# Editing a minibinder against a bacterial phosphoesterase

The target is a bacterial phosphoesterase.

Target sequence: MIKVGLLSDTHAYWDDKYAEYFKDCDEIWHAGDIGSDLLAAKFEALKPFKAVYGNIDGQAIRLQYPKVAHFKVEDVNVMMTHIGGYPGRYNPEIRKELYDTRPNLFISGHSHILKVVFDRSLKCLHMNPGAAGKSGFHQVRTLLRFVIEGKDIKDLEVIELGNRAL

Starting binder: QDRILSLEEVVQLDERRGLMVLRDKSPNGVYYVILNEGDGSRLELETSDIEKVVEFVREKVFR

Structure prediction before any mutation:
């Protein structure tokens, strides 16, 4: 089984709690808007790291990480992209790729809104981990942790990090 | 004041909307039912009573 720590939209804000809550994870996944090369390097130093770039990421990040990532963990096919939309309103720019690929797990960020929804027409679990950073208008910072075992995605936890700045 | 919430169930209501049923792992065992729709999410129910959660989900699915 593979334990995954998933976050998005850090916007160049490092929090030691990312390392704390992901310390027992096998991999860390970042759904984009990393915000700086320094943050990317910190994640790379902690665990095997998979990421996509987001709309605020500069050229160095865009050269290092793809716009759309496709990968397989055990029997789960994953598609991850920053501006992906959600079931019923996927981003037109990636919709054909999504429907042609038919992943088991589709991950997006950008909206800063925590969302876990199953798309029955694609037989695909959609996740948006919300925003982990302090930048933006979101009220609660969040991380996700979950387990992949064979084809099963299970034991999903939402980690709500304390209040945004007092 | 960090919280760890376990995802107990994901229920698709239609093409665009779904429910997340989350449970606080604290001793009180509070459940949160979150409606995901469009560009937002909304807390629909907060209770320690699992029977109320089941009834709420059933009513939303079969309405």
């Amino acid at each position: 089984m593979i334990k995954v720590g998933l976050l998005s939209d850090t916007h160049a804000y490092w929090d030691d709690k990312y390392a704390e809550y992901f310390k027992d994870c096998d991999e860390i996944w970042h759904a984009g808007d990393i915000g700086s090369d320094l943050l990317a390097a910190k994640f790379e130093a902690l665990k095997p790291f998979k990421a996509v770039y987001g709309n605020i990421d500069g050229q160095a990040i865009r050269l290092q990480y793809p716009k759309v990532a496709h990968f397989k963990v055990e029997d789960v096919n994953v598609m991850m992209t920053h501006i992906g939309g959600y079931p019923g309103r996927y981003n037109p720019e990636i919709r054909k790729e999504l429907y042609d690929t038919r992943p088991n797990l589709f991950i997006s960020g950008h909206s800063h809104i925590l969302k876990v929804v199953f798309d029955r027409s694609l037989k695909c679990l959609h996740m948006n981990p919300g925003a982990a950073g302090k930048s933006g208008f979101h009220q609660v910072r969040t991380l996700l942790r979950f387990v992949i075992e064979g084809k099963d995605i299970k034991d999903l936890e939402v980690i709500e990090l304390g209040n945004r700045a007092l | 004041q960090d919280r760890i919430l376990s995802l107990e169930e994901v229920v698709q209501l239609d093409e665009r909307r779904g429910l997340m049923v989350l449970r606080d792992k604290s001793p009180n065992g509070v459940y949160y039912v979150i409606l995901n729709e469009g560009d937002g999410s909304r807390l629909e129910l907060e209770t320690s009573d699992i029977e109320k959660v089941v009834e709420f989900v059933r009513e939303k699915v079969f309405r």

Every structure and effect on binding here comes from a prediction model, so treat each as a plausible guess rather than a measurement.

## Step 1: Ile4→Lys/Gly38→Tyr

Ile4, on the binder's first strand, rests against target Glu157, while the backbone of loop residue Gly38 hydrogen-bonds to target Lys115. What happens with a lysine and a tyrosine in their places?

Result: The variant is predicted to bind far worse, and the model cannot place it reliably. Lysine might have paired with the glutamate, but the loop may need glycine's small size and flexibility. Either edit could be responsible, and the starting design remains the template for further edits.

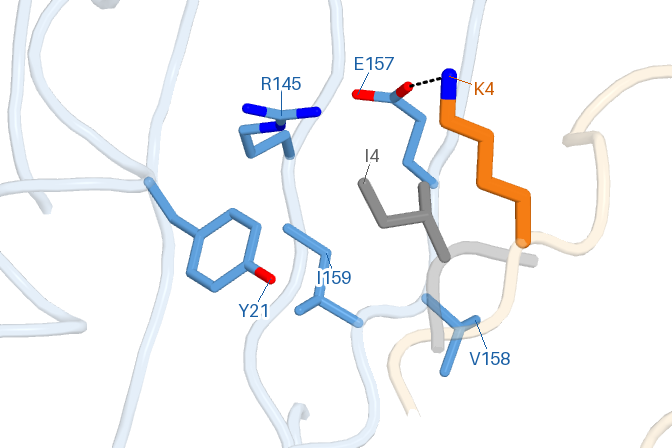
Ile4→Lys near target Tyr21, Arg145 and Glu157, with the old side chain gray, the new one orange and target residues blue. Each close-up shows one of several predicted models, with close polar atoms joined by dashes; the text goes by what most predictions agree on, which may be fewer bonds.

## Step 2: Leu5→Glu/Glu37→Trp

Binder Leu5 pairs its backbone with target Val158 and leans on target Glu160. Glu37, on the binder's third strand, only grazes target Lys115. How do an acid at 5 and a large aromatic at 37 fare?

Result: These edits are predicted to impair binding severely and are dropped. No dependable complex emerges, though repulsion between the new Glu5 and target Glu160 is a plausible cause.

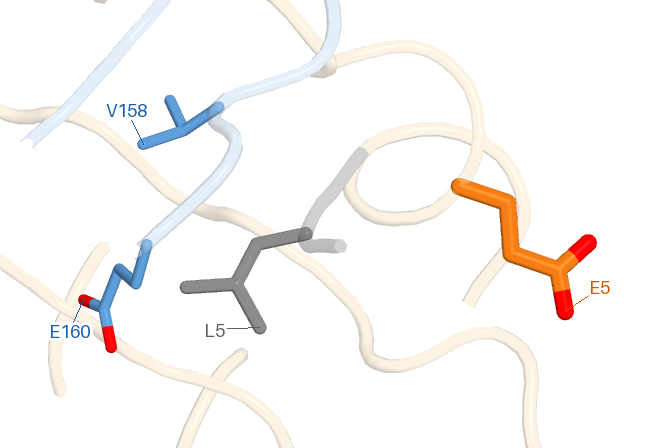
Leu5→Glu, overlaid on the template's pose, beside target Val158 and Glu160.

## Step 3: Leu43→Val/Glu46→Arg/Ile50→Leu

Leu43 and Glu46 lie on the binder's fourth strand and Ile50 in its helix, none in steady contact with the target. Do two conservative swaps and a charge reversal matter here?

Result: The design is predicted to bind better and becomes the template. The new residues also stay off the target, although binder Leu5 now nestles against target Val158. The contacts offer little explanation; an effect on the binder's own fold is possible.

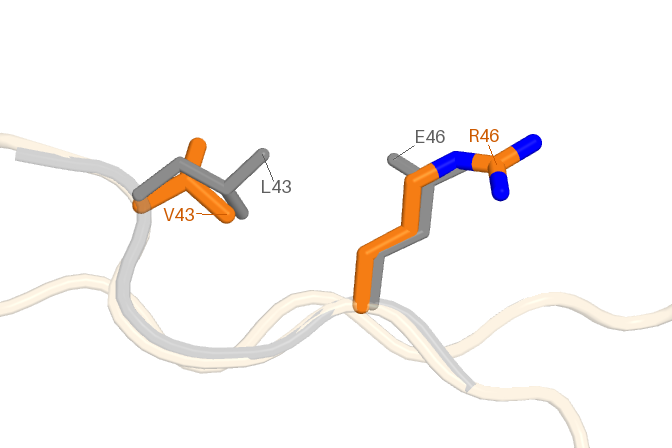
Leu43→Val and Glu46→Arg, with no target residue close enough to draw.

## Step 4: Asp2→Thr/Leu5→Lys

In the binder's opening loop, Asp2 forms a salt bridge with target Lys17, hydrogen-bonds to target Tyr21 and touches target Leu161. Binder Leu5 lies along target Val158 and Glu160. Can threonine and lysine take over?

Result: By the model, this variant is much less likely to bind, so the template stands. Neither new residue holds a contact. Binder Arg3 also loses its salt bridge to target Glu160, and binder Gly38 its bond to target Lys115. Threonine lacks aspartate's charge, and lysine probably suits the neighboring valine less well than leucine does.

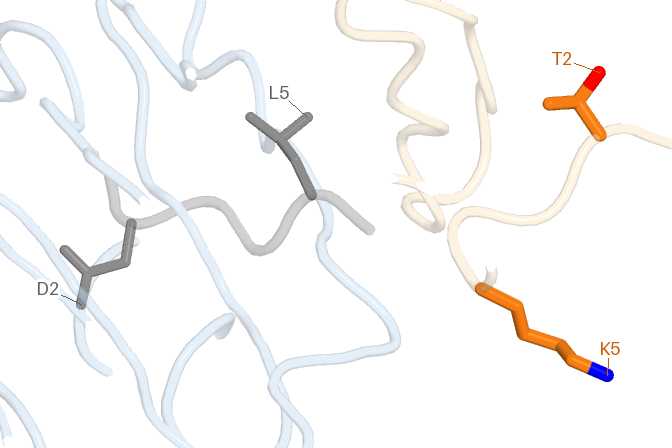
Asp2→Thr and Leu5→Lys, with the old binder overlaid on the new pose and no target residue in drawing range.

## Step 5: Gln12→Asn/Arg16→Phe/Ser41→Trp

On the binder, first-strand Gln12 hydrogen-bonds with target Arg120, loop residue Arg16 sits near the like-charged target Arg89, and fourth-strand Ser41 brushes target Ile113 and Leu114. What do a shorter amide and two aromatic rings bring?

Result: The combination is predicted to be very harmful and is discarded. Phe16 meets target Gly88 and Arg89, Trp41 reaches target Leu114, and Asn12 bonds to the backbone of target Phe118 instead. However, binder Val10 leaves target Val117, and binder Gly38 loses its hydrogen bond. The added bulk may shift the binder off its existing contacts.

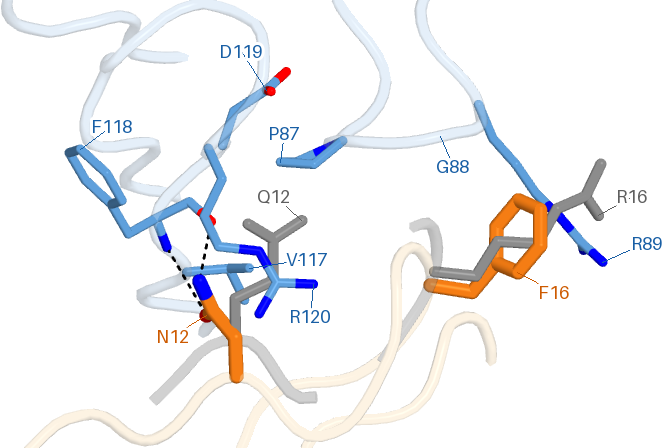
Gln12→Asn and Arg16→Phe with target Pro87 to Arg89 and Val117 to Arg120.

## Step 6: Gln12→Pro/Asn36→Pro/Val61→Asp

Binder Gln12 engages target Arg120, third-strand Asn36 touches target Lys115, and Val61 sits in the binder's helix, off the interface. How does the design respond to two prolines and an acid?

Result: Predicted binding falls sharply, and the edits are left behind. Pro36 still touches target Lys115, but Pro12 has no lasting partner, and binder Val10 loses target Val116 and Val117. Proline lacks a backbone NH and fits poorly in strands, so the sheet probably distorts.

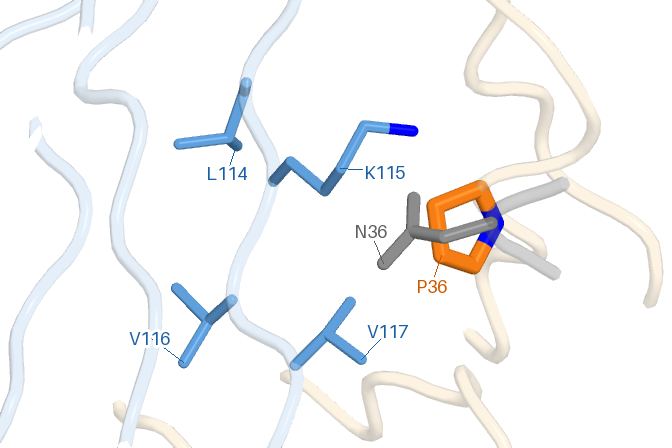
Asn36→Pro beside target Leu114 to Val117.

## Step 7: Gln12→Met/Asn36→Leu

The same two binder amides, next to target Arg120 and Lys115 respectively, now become hydrophobic side chains. What comes of trading polarity for nonpolar surface?

Result: The pair is predicted to improve binding and joins the template. Met12 lies against target Val117 and Phe118 while keeping a backbone hydrogen bond to target Arg120. Leu36 touches target Val117 as well as Lys115. Together they probably bury this hydrophobic patch better than the amides do, though their shares cannot be separated.

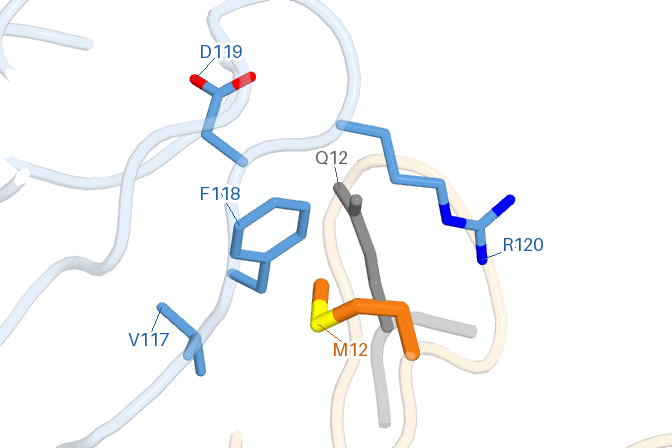
Gln12→Met beside target Val117, Phe118 and Arg120.

## Step 8: Met12→Glu/Gly38→Asp

Binder Met12 covers target Val117 and Phe118, and binder Gly38 bonds to target Lys115. With positive target side chains near both, how do two acids do?

Result: The model makes binding far less likely, and the template is unchanged. Glu12 gains a salt bridge with target Arg120 but gives up the hydrophobic patch. Asp38 turns to target Tyr86, while binder Glu37 takes over the bond to target Lys115. A salt bridge may be poor compensation for lost nonpolar contact, and the loop may also miss its glycine.

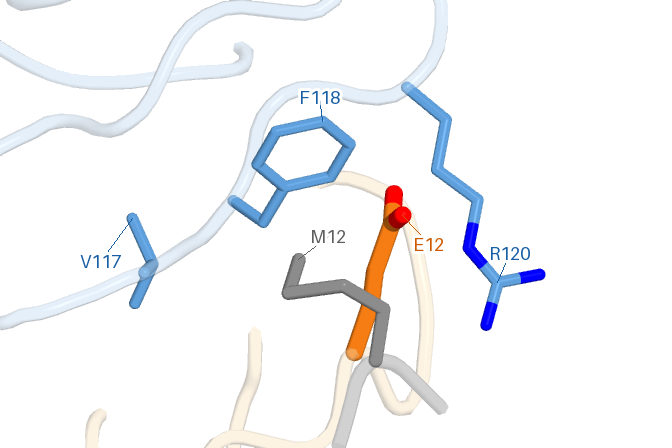
Met12→Glu with target Val117, Phe118 and Arg120.

## Step 9: Leu5→Trp/Met12→Trp/Asp14→Gly

All three edits fall on the binder's first strand. Leu5 contacts target Val158 and Glu160, Met12 contacts target Val117 and Phe118, and Asp14 has no regular target partner. What is the effect of two larger hydrophobes and a glycine?

Result: This design is predicted to bind much worse and is set aside. Its position on the target is uncertain. The tryptophans may be too bulky, and glycine may loosen the strand.

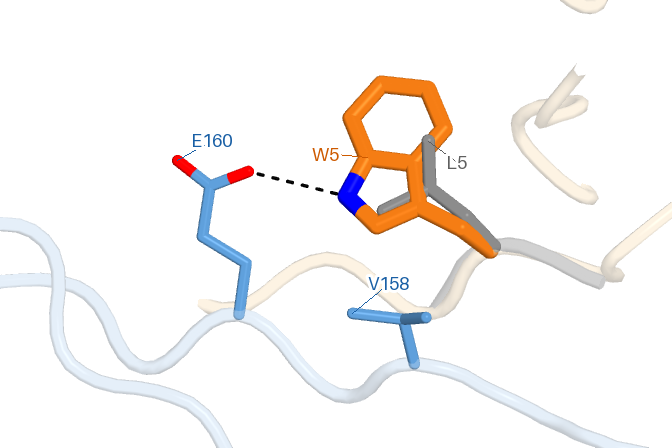
Leu5→Trp next to target Val158 and Glu160.

## Step 10: Glu9→Ala/Tyr32→Arg

Neither Glu9, on the binder's first strand, nor Tyr32, on its third, consistently touches the target. Does removing an acid and adding a base make a difference?

Result: The edits are predicted to be helpful, and both enter the template. Arg32 forms a salt bridge with target Glu160, replacing the one from binder Arg3, while Ala9 makes no steady contact. Position 32 may offer a better approach to that glutamate, but the alanine could contribute too.

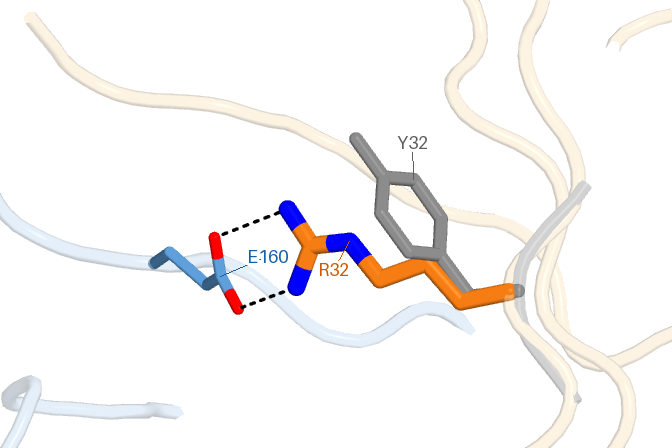
Tyr32→Arg and target Glu160.

## Step 11: Leu7→Gly/Arg16→Lys

Leu7, on the binder's first strand, sits against target Val116 and Leu156 and pairs backbones with the latter. Binder Arg16 lies near target Arg89. What if one loses its side chain and the other becomes lysine?

Result: The variant is predicted to bind worse and is not kept. Gly7 retains the backbone bond but loses both hydrophobic contacts, Lys16 finds no partner, and binder Met20 slips from target Lys115. The missing leucine seems the likelier cause, suggesting that backbone pairing needs side-chain support.

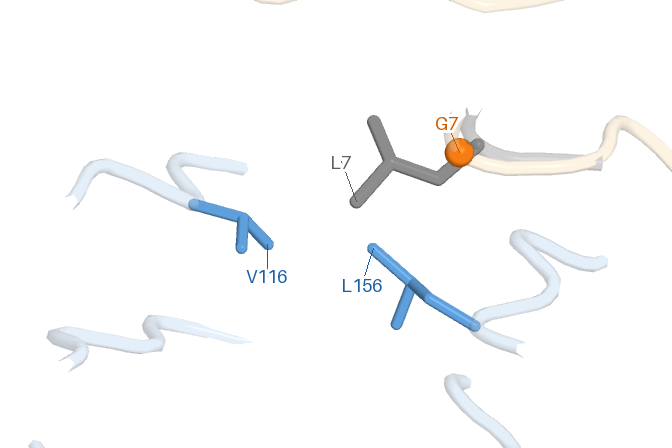
Leu7→Gly with target Val116 and Leu156.

## Step 12: Glu15→Arg/Arg16→Val/Gly38→Leu

In the binder's loops, Glu15 skims target Pro87, Arg16 neighbors target Arg89, and Gly38 bonds to target Lys115. How does moving the positive charge and adding two hydrophobes play out?

Result: Binding is predicted to be impaired, so the template stays. Val16 touches target Tyr86 and Arg15 only skims the same target loop, while Leu38 loses the backbone bond. Binder Leu22, Leu36 and Asp39 part from target Val158, Val117 and Tyr86, respectively. These losses apparently outweigh any relief from charge repulsion.

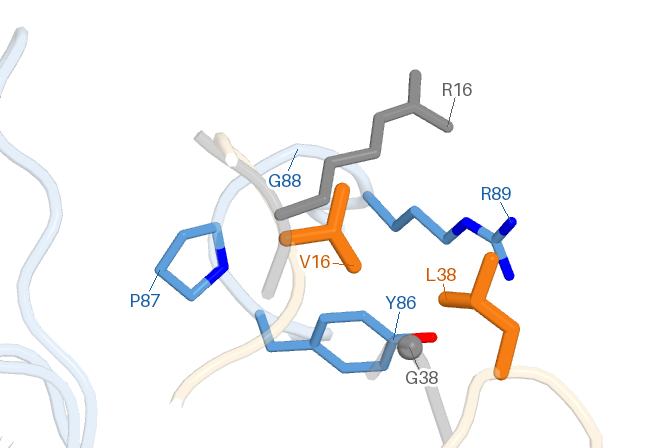
Arg16→Val and Gly38→Leu by the target loop from Tyr86 to Arg89.

## Step 13: Arg32→Gln/Gly38→Asp

Binder Arg32 pairs with target Glu160, and binder Gly38 with target Lys115. What follows from a neutral amide at 32 and an acid at 38?

Result: By the model, the design is less likely to bind, and neither edit is retained. Gln32 loses the salt bridge. Asp38 again contacts target Tyr86, which binder Asp39 releases. The outcome fits a useful role for the arginine, though the glycine's replacement could also explain it.

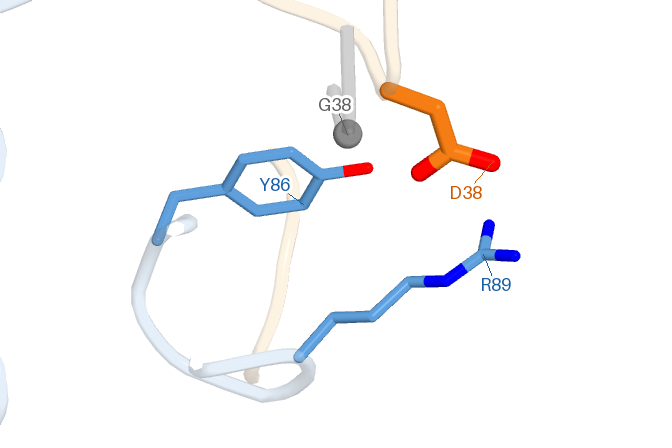
Gly38→Asp near target Tyr86 and Arg89.

## Step 14: Leu7→Asp/Leu22→Met

Binder Leu7 touches target Val116 and Leu156, and Leu22, on the binder's second strand, touches target Val158. Do aspartate and methionine suit these sites?

Result: The pair is predicted to be highly harmful and is rejected. With no trustworthy bound structure, chemistry is the guide: methionine is a mild swap, whereas a charge against two hydrophobic side chains is probably costly.

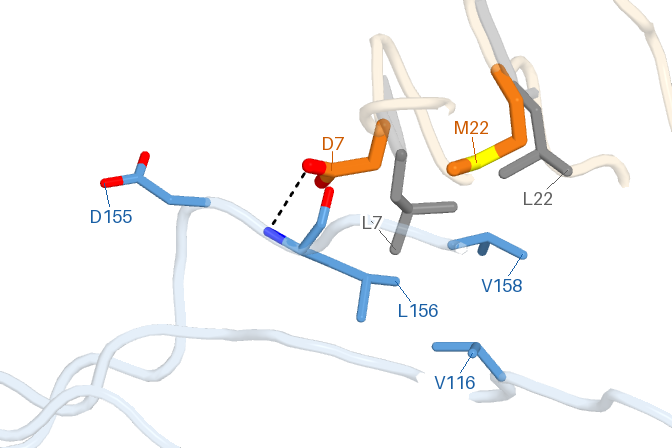
Leu7→Asp and Leu22→Met with target Val116, Leu156 and Val158.

## Step 15: Asp2→His/Met12→Leu

Binder Asp2 bonds to target Lys17, Tyr21 and the Gly162 backbone, while binder Met12 covers target Val117 and Phe118. Can histidine and leucine fill these roles?

Result: Much worse binding is predicted, with no convincing placement, and the template holds. Histidine lacks the negative charge for the salt bridge, and branched leucine may fit less well than flexible methionine.

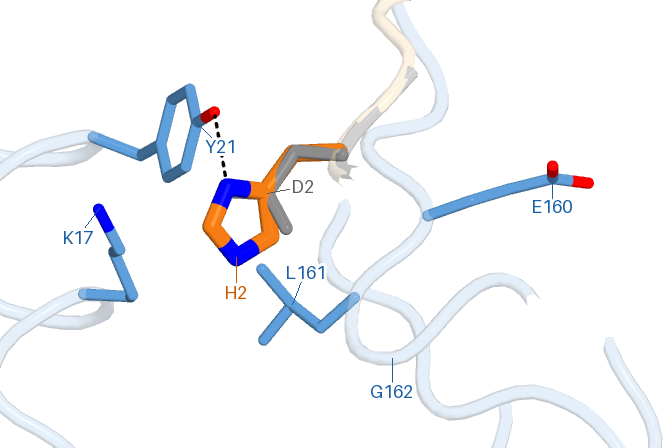
Asp2→His among target Lys17, Tyr21, Leu161 and Gly162.

## Step 16: Leu36→Val/Ser41→Gly

Binder Leu36 rests on target Lys115 and Val117, and binder Ser41 lightly meets target Ile113 and Leu114. What does trimming both do?

Result: The edits are predicted to be harmless, but bring no clear gain and are not adopted. Val36 keeps both contacts and Gly41 still grazes target Ile113, so a smaller hydrophobe seems sufficient at 36.

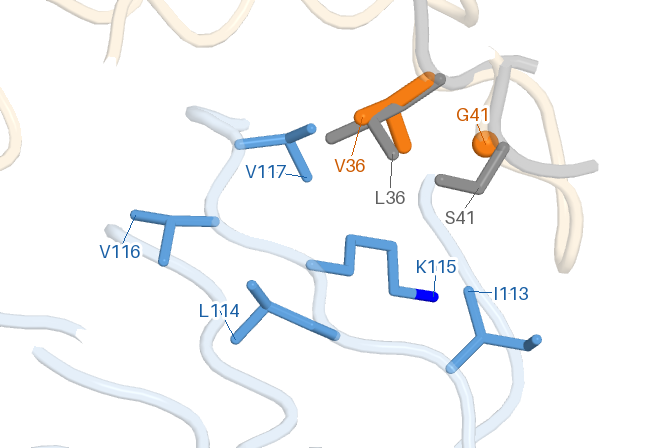
Leu36→Val and Ser41→Gly along target Ile113 to Val117.

## The design with all retained edits

The best design comes from step 10 and carries Glu9→Ala/Gln12→Met/Tyr32→Arg/Asn36→Leu/Leu43→Val/Glu46→Arg/Ile50→Leu. It is predicted to bind far better than the start, with a confidently modelled interface.

Final binder: QDRILSLEAVVMLDERRGLMVLRDKSPNGVYRVILLEGDGSRVELRTSDLEKVVEFVREKVFR

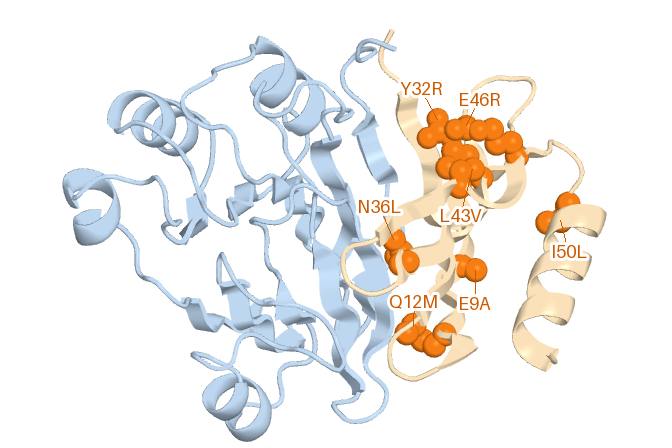
The final complex, with the target pale blue, the binder pale orange and side chains that differ from the start as orange spheres.

## What this target wants from a binder

Every step combines edits, so preferences at single positions are inferences. The predictions favor a binder strand whose positions 3, 5 and 7 pair backbones with target Glu160, Val158 and Leu156, with leucine at 5 and 7. Binder Val10, Met20 and Leu22 extend the hydrophobic face over target Leu114 to Val117 and Val158. Around target Val117 and Phe118, the model favors methionine at binder position 12 and leucine or valine at 36.

Matching charges complete the predicted interface: binder Asp2 with target Lys17, binder Lys25 with target Glu157, and binder Arg32 with target Glu160. Glycine is favored at binder position 38, where every variant that replaces it is predicted to bind worse.

The predictions argue against charges at binder positions 5 and 7, losing the acid at 2, and putting proline or tryptophan in the contacting strands. New contacts are not enough on their own: several variants gain some while disturbing existing ones, and their predicted binding suffers.